Researcher: The surface this binder covers on RWD domain-containing protein 2B combines an aromatic, largely helical patch with loops rich in lysine, arginine and histidine. The binder is a three-helix minibinder of 88 residues.

The target sequence: MVEMEQAEAQLSELDLLASMFPSENELIVNDQLALAELKDCIEKRTMEGRSSQVYFTINVSLDLSEAAVVTFSLSCILPFKYPTVLPEITVRSVSLSRSQQTQLNTDLIAYLQKNCLGDVCILNATEWVKEHAFDYVNIEALPSPARQSTAQPEDLAFTRLWIYSHHIYNKCKRRNILEWAKELSLTGFSMPGKPGVVCVEGPQSACEEFWSRLRKLNWKRILIRHREDIPLDGTAGGMEGQRKFPILEEKAFSVHGARGNHMDFGQLYQFLNARGCGDVFQMFFGVEGQ

The starting design: RSMAELEAEFDQLLAQLRAARDEYKAATDPAEKEAIMQRIIAIGNRIYDVADQLERMEHGGDLYDPESDDPPEKYFDRYEQMIDELLQ

Predicted starting complex, target first:
């Protein structure tokens, strides 16, 4: 019967998870009675003894650096019809703000609905969290002995990075770009969508720190398409005189495509021309490359 | 529109983009360069739209979730990769 197959799948998955998360605090069965009832119903080949849904928690720890560990708790409730219906999962972490937690949980549910409906999927959910959780964490809020927040006295160049991404959709990534630029006193702009563009400008060491943080996020494809380094050994004005953008802001141009995910290149071109960067535009189309 | 019609349009747009890029590199007159740039912009806006439509048709309508950073192996982007290779 379908109900027995569902119950057997639930117990089998929990046995697998117990094998994969064997440490004392990795898998916690929150409702031992529900688990005991599940086992008894399978043994007796009847569903008449089930009064509550299977409820457990998986704790996932991610090492950001040797000094920084971020922990995520996945609270999982398996509906009686699971895996025919999705599990109820809530991810929590002290390292997430309320809005970051809400966004992560929304994205996880969408991922499971798109990719996992009809199959047991708790392991997929844990792997997804491991793979994507950094996209949601504000890394500068974590303890980090290596992080620099200001220009260093030995900075001898002003840098402008032109960064291309296959796409920039994730709201936490978009927020991190803005917050990291503010922390590092960088100016420029971000153009979300497909493709995505990020320009940052400022002290060389600050630009390099920004790029180091940015490429640690999970991207389909991201690269520096063009880099400008302008020496500051007394032949130009100060660093502030080299800036072409007043602040780092997210730009929203007119959209193209069936889902409005391709920003208008004409408006991008006009924007760059207004900032004295129009000659960089052709690099996005390989004109000035070799 | 059929997939074959869209693929033909994509191939035409890719060839047009390559040709316009070469014309831009060869031009010296500022007014001519600006006219060529406007053609490049128009091609660019259209080719990404066509690539998006082709990818949706090959993977179904719900594989293109703008709110998702889907794993690369589940995300077919052959046409956008061809654009990237041209523009390198």
């Amino acid at each position: 019967m379908v109900e027995m197959e569902q119950a057997e799948a639930q117990l089998s998955e929990l046995d697998l998870l117990a094998s994969m998360f064997p440490s004392e605090n990795e898998l916690i069965v929150n409702d031992q009675l529900a688990l005991a009832e599940l086992k008894d119903c399978i043994e007796k080949r009847t569903m008449e003894g089930r009064s509550s849904q299977v409820y457990f928690t998986i704790n996932v720890s991610l090492d950001l650096s040797e000094a920084a560990v971020v922990t995520f708790s996945l609270s999982c409730i398996l509906p009686f019809k699971y895996p025919t219906v999705l599990p109820e999962i809530t991810v929590r972490s002290v390292s997430l703000s309320r809005s970051q937690q809400t966004q992560l949980n929304t994205d996880l549910i969408a991922y499971l609905q798109k990719n996992c409906l009809g199959d047991v999927c708790i392991l997929n959910a844990t792997e997804w969290v491991k793979e994507h959780a950094f996209d949601y964490v504000n890394i500068e809020a974590l303890p980090s002995p290596a992080r620099q927040s200001t220009a260093q006295p030995e900075d001898l160049a002003f840098t402008r990075l032109w960064i291309y991404s296959h796409h920039i959709y994730n709201k936490c990534k978009r927020r991190n770009i803005l917050e990291w630029a503010k922390e590092l006193s960088l100016t420029g702009f971000s153009m979300p969508g497909k493709p995505g563009v990020v320009c940052v400008e400022g002290p060389q060491s600050a630009c390099e720190e920004f790029w180091s943080r940015l490429r640690k996020l999970n991207w389909k494809r991201i690269l520096i398409r063009h880099r400008e380094d302008i020496p500051l050994d007394g032949t130009a004005g100060g660093m502030e005189g080299q800036r072409k953008f007043p602040i780092l802001e997210e730009k929203a141009f007119s959209v193209h495509g069936a889902r409005g995910n391709h920003m208008d290149f004409g408006q991008l071109y006009q924007f760059l021309n207004a900032r004295g960067c129009g000659d960089v535009f052709q690099m996005f189309f390989g004109v000035e490359g070799q | 529109r059929s997939m074959a019609e869209l693929e033909a349009e994509f191939d035409q747009l890719l060839a047009q983009l390559r040709a316009a890029r070469d014309e831009y590199k060869a031009a010296t007159d500022p007014a001519e360069k600006e006219a060529i740039m406007q053609r490049i912009i128009a091609i660019g806006n259209r080719i990404y739209d066509v690539a998006d439509q082709l990818e949706r048709m090959e993977h179904g309508g719900d594989l293109y979730d703008p709110e998702s950073d889907d794993p690369p192996e589940k995300y077919f982007d052959r046409y956008e990769q061809m654009i990237d290779e041209l523009l390198q």

Modeller: Binder helices 1 and 2 lie against the patch around target Phe265, Tyr269, Phe281 and Phe285, while a long loop and helix 3 bring acidic side chains to the basic residues. Every structure and binding effect here is computed, with nothing measured in a laboratory.

Researcher: The first round puts tyrosine in place of Leu63, a binder loop residue with no steady target contact. Is it correct to say that this variant outperforms the starting design?

Modeller: No, predicted binding is on par. The tyrosine only grazes target Lys220 and Arg259, probably too lightly to matter. Leu63 stays.

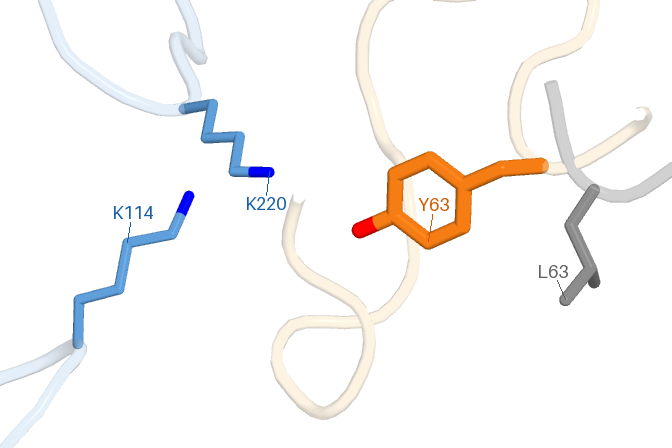
Tyrosine in place of Leu63 with target Lys114 and Lys220, the old side chain in gray, the new in orange and the target's residues in blue. Each close-up shows one of several predicted models, with close polar atoms joined by dashes; the text counts only contacts that most of the models share.

Researcher: Next is lysine in place of Asn45 on helix 2. The asparagine rests against target His256 and Phe265 and hydrogen-bonds to Asp264 and the Phe265 backbone. Does this tend to improve or spoil binding?

Modeller: It is predicted to improve it, making this the best design so far. Lys45 trades those contacts for a salt bridge with target Asp264. Elsewhere, binder Arg21 and Tyr24 gain hydrogen bonds to the target's Gly286 backbone and Gln282, respectively, though binder Glu80 loses its salt bridge with target Lys194. A positive charge likely suits the aspartate better than a neutral amide does. Lys45 is carried forward.

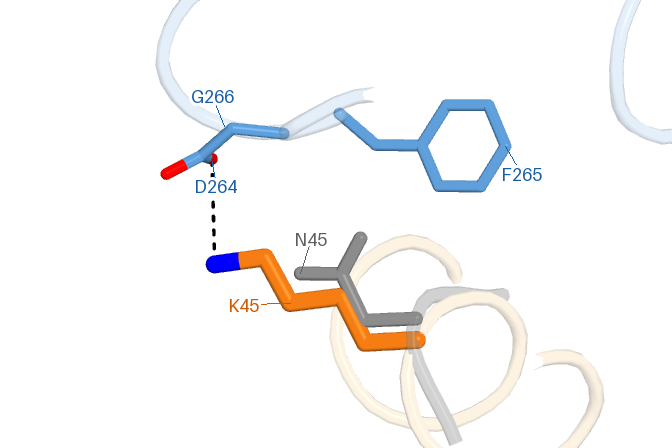
Lysine in place of Asn45, with the old binder overlaid on the new pose, beside target Asp264, Phe265 and Gly266.

Researcher: Binder loop residue Glu73 now hydrogen-bonds to target His166 and forms a salt bridge with Lys194. Is it true that tryptophan in its place would leave binding unaffected?

Modeller: Yes, essentially, in the prediction. The indole lies against target His166, His167, Lys194 and Lys220, and that broad contact may make up for the lost polar bonds. Glu73 is retained.

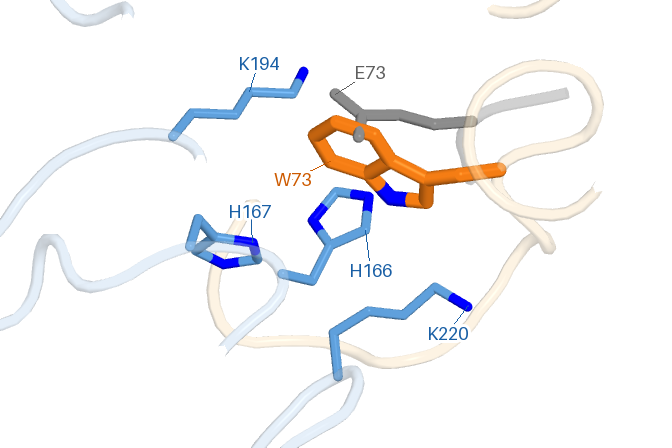
Tryptophan in place of Glu73, with target His166, His167, Lys194 and Lys220.

Researcher: On helix 3, Ile83 touches target Phe285 and Gly286. What does histidine in place of Ile83 do to the strength of the complex?

Modeller: Nothing notable, as modelled. Histidine contacts target Arg225, Phe284 and Phe285 and hydrogen-bonds to the backbones of Phe284 and Gly286. Those bonds may only repay the cost of taking a polar ring out of water, and Ile83 stays.

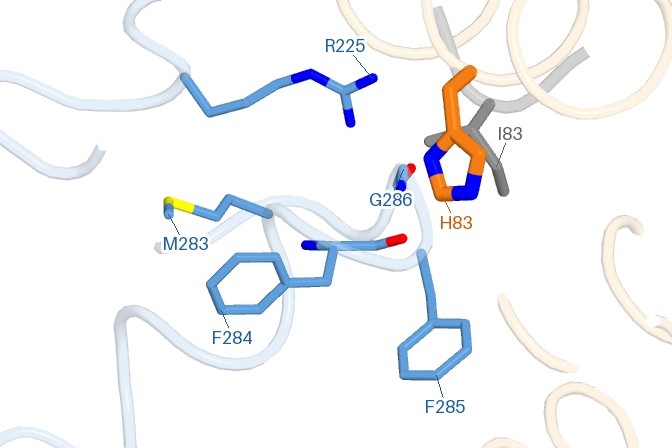
Histidine in place of Ile83, with target Arg225 and the stretch from Met283 to Gly286.

Researcher: Pro71 in the binder loop sits against target His167, and its backbone hydrogen-bonds to Lys220. Does glutamine in place of Pro71 outperform the best design so far?

Modeller: It does, in predicted binding. Glutamine keeps the backbone bond and gives up the His167 contact. Meanwhile, the backbone of binder Glu67 bonds to target His167, and binder Lys25 touches target Val287 and pairs with Glu288. Since glutamine adds no contact itself, the benefit may be indirect, perhaps from the loop resettling without proline's rigid ring. Gln71 joins Lys45 in the best design so far.

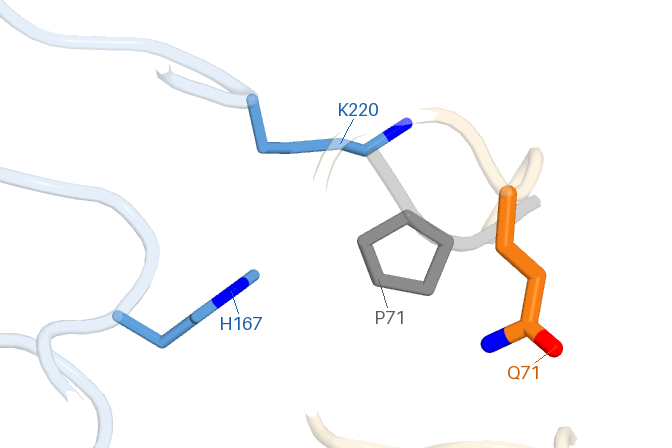
Glutamine in place of Pro71, with target His167 and Lys220.

Researcher: Take that Lys25 on helix 1, with its contact to target Val287 and salt bridge to Glu288. Does arginine in its place help or harm binding?

Modeller: It seems to do neither in the predictions. Arginine keeps the salt bridge and loses the valine contact, which suggests either positive side chain serves. Lys25 remains.

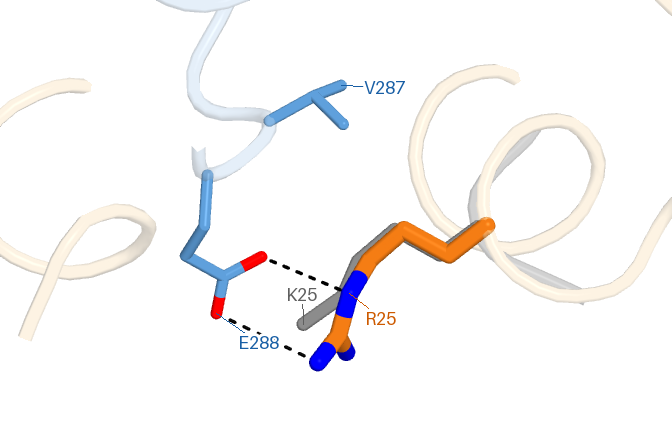
Arginine in place of Lys25, with target Val287 and Glu288.

Researcher: Binder Pro66 only brushes target His167, Tyr169 and Lys194. Would glutamate in place of Pro66 leave binding unaffected?

Modeller: Yes, computed binding hardly moves. Glutamate hydrogen-bonds to target Asn261, while binder Asp52 loses its salt bridge with target Arg259. The changes could offset each other, or both could be minor. The mutation is not kept.

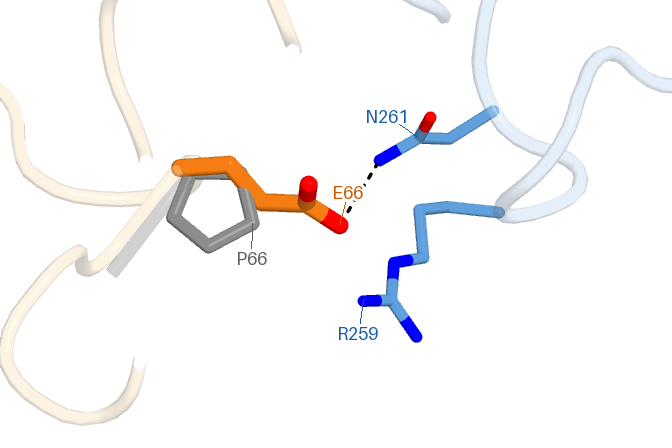
Glutamate in place of Pro66, with target Arg259 and Asn261.

Researcher: Gln53 on helix 2 has no lasting contact with the target. What does leucine in its place do to the strength of the complex?

Modeller: Nothing of note is predicted. Leucine finds no partner either, so its extra hydrophobicity presumably goes unused. The bridge from binder Asp52 to target Arg259 disappears again, and Gln53 stays.

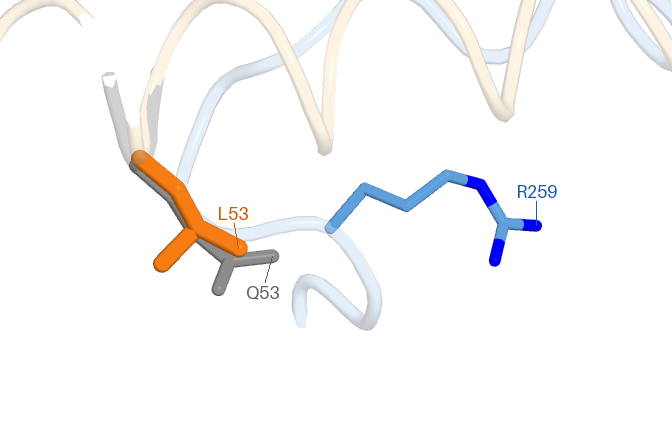
Leucine in place of Gln53, with target Arg259.

Researcher: Tyr48, also on helix 2, nestles against target Lys194, Pro195, His262 and Phe265. Is it correct that isoleucine in place of Tyr48 beats the best design so far?

Modeller: No, it is predicted to bind less well. Isoleucine still meets His262 and Phe265 but no longer reaches Lys194 or Pro195. Among other shifts, binder Ile41 loses target Gly266, and binder Lys25 loses its bridge to target Glu288. The long, flat ring probably spans this site in a way a shorter, branched side chain cannot. Tyr48 is kept.

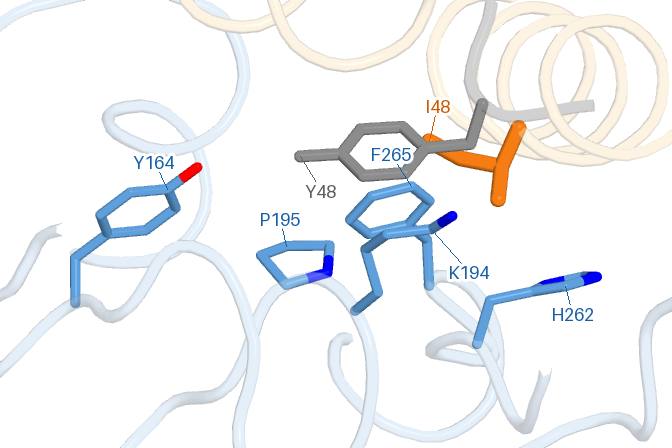
Isoleucine in place of Tyr48, with target Tyr164, Lys194, Pro195, His262 and Phe265.

Researcher: This round returns to binder Pro66 and its faint contacts with target His167, Tyr169 and Lys194. Does valine in its place tend to improve or spoil binding?

Modeller: Neither, by the prediction. Valine just skims target His167, Tyr169 and Arg259. With proline, glutamate and valine faring alike, this position seems to contribute little, and removing a loop proline is no general recipe. Pro66 remains.

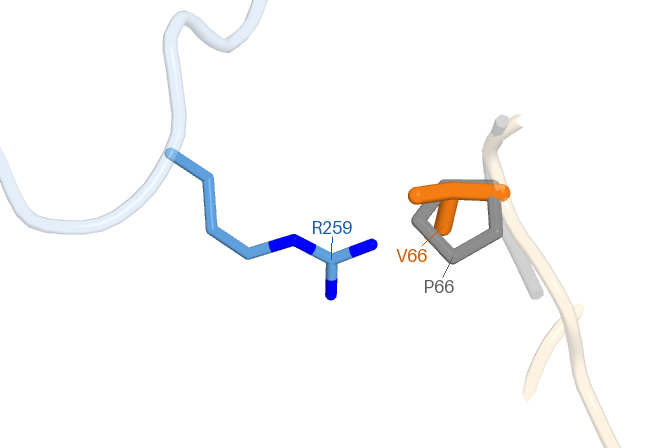
Valine in place of Pro66, with target Arg259.

Researcher: Asp52 on helix 2 touches target Arg259 and His262, forming a salt bridge with the arginine. Is it true that glutamate in place of Asp52 leaves binding as it is?

Modeller: Yes, expected binding is about the same. The longer acid loses Arg259 but still touches His262, now with a hydrogen bond. That may compensate, though the bridge has also vanished in other neutral rounds and is probably worth little. Asp52 stays.

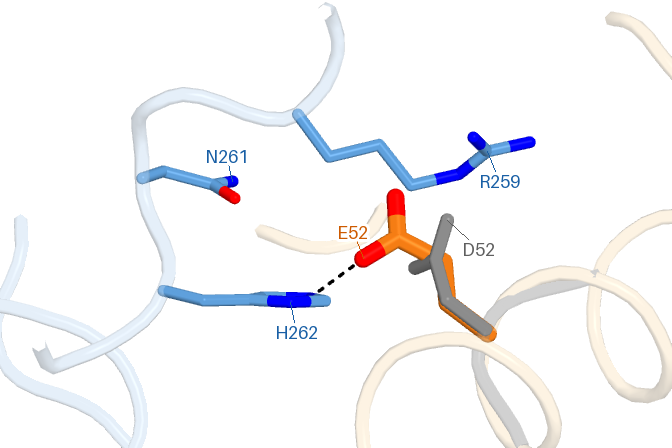
Glutamate in place of Asp52, with the old binder overlaid on the new pose, beside target Arg259, Asn261 and His262.

Researcher: How does tryptophan in place of binder Gln53, which has no steady target partner, affect the strength of the complex?

Modeller: It makes no notable difference to the modelled strength. Even this large ring makes no stable contact. As with leucine, the position appears poorly placed to engage the target, so the glutamine is retained.

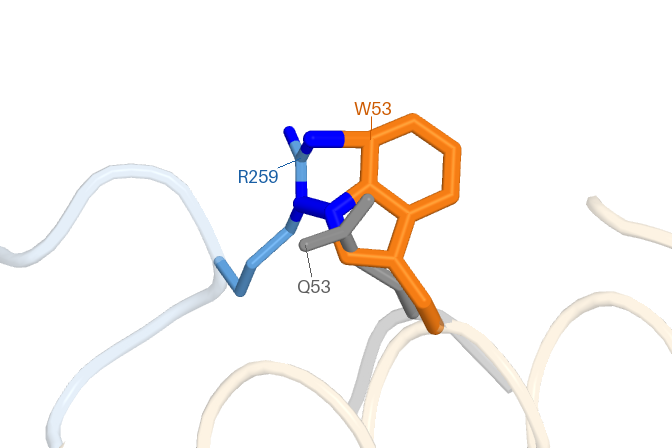
Tryptophan in place of Gln53, with target Arg259.

Researcher: Gln38 on helix 2 makes only glancing contact with target Tyr269. Does valine in its place outperform the best design so far?

Modeller: No, the two are predicted to be level. Valine has no steady target contact, which suggests the original touch adds little. Gln38 is left as it is.

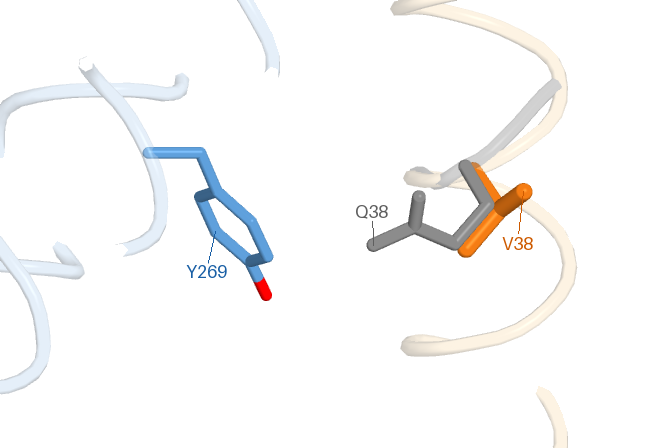
Valine in place of Gln38, with target Tyr269.

Researcher: Binder Glu73 still has its hydrogen bond to target His166 and salt bridge with Lys194, and it also leans on Lys220. Does serine in place of Glu73 improve or spoil binding?

Modeller: It tends to spoil predicted binding. Serine hydrogen-bonds to Lys220 but loses His166 and Lys194. Uncharged tryptophan reaches both and is tolerated, albeit before Gln71 is introduced, so reach may matter more here than charge alone. Glu73 stays.

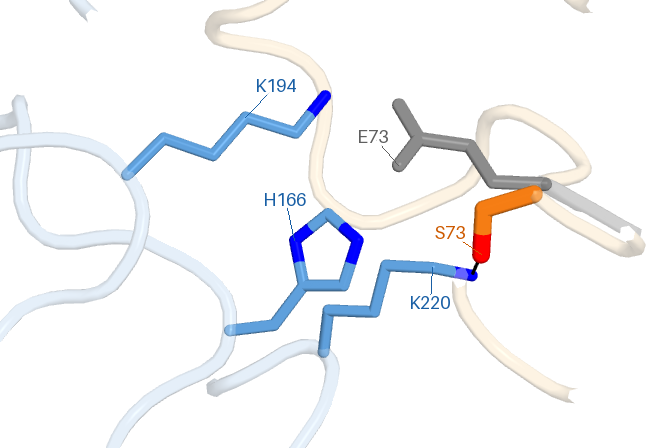
Serine in place of Glu73, with target His166, Lys194 and Lys220.

Researcher: Leu87 on helix 3 lies against target Arg225 and Gly286. Would serine in its place leave binding unaffected?

Modeller: Yes, essentially, according to the prediction. Serine only grazes target Arg225, Met283, Gly286 and Glu288. Binder Tyr48 gains a hydrogen bond to target Tyr164, while binder Lys25 loses its salt bridge. Packing so near the binder's end is plausibly dispensable, and the mutation is not carried forward.

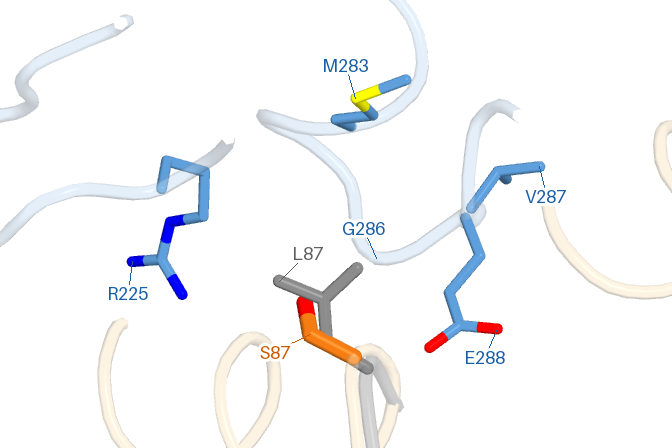
Serine in place of Leu87, with target Arg225, Met283, Gly286, Val287 and Glu288.

Researcher: Which design comes out best overall?

Modeller: The one with lysine in place of Asn45 and glutamine in place of Pro71. Its predicted binding is far better than the starting design's, and its interface is modelled with confidence.

Its sequence: RSMAELEAEFDQLLAQLRAARDEYKAATDPAEKEAIMQRIIAIGKRIYDVADQLERMEHGGDLYDPESDDQPEKYFDRYEQMIDELLQ

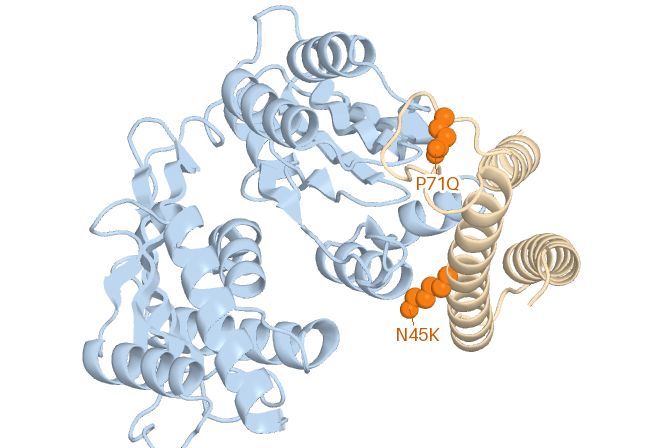
The whole final complex, with the target in pale blue, the binder in pale orange and the changed side chains, Lys45 and Gln71, as orange spheres.

Researcher: What does this target want from a binder?

Modeller: The predictions favor a positive charge at binder position 45, facing target Asp264, and a large aromatic side chain at 48, spanning target Lys194, Pro195, His262 and Phe265. In the loop, they favor glutamine over proline at 71 and a side chain at 73 long enough to reach target His166 and Lys194.

In the modelled complex, hydrophobic binder residues Leu17, Met37, Ile40 and Ile41 cover the aromatic patch, while binder Asp69, Asp77 and Asp84 pair with target Lys173, Lys220, and both Arg221 and Arg225, respectively. No round changes these positions, so their importance is inferred from contacts alone.

The mutations tried at loosely engaged positions 38, 53, 63 and 66 bring no predicted gain, nor do extra hydrogen bonds at 83. What the predictions advise against is shortening the side chains at 48 and 73, each of which connects several target residues at once.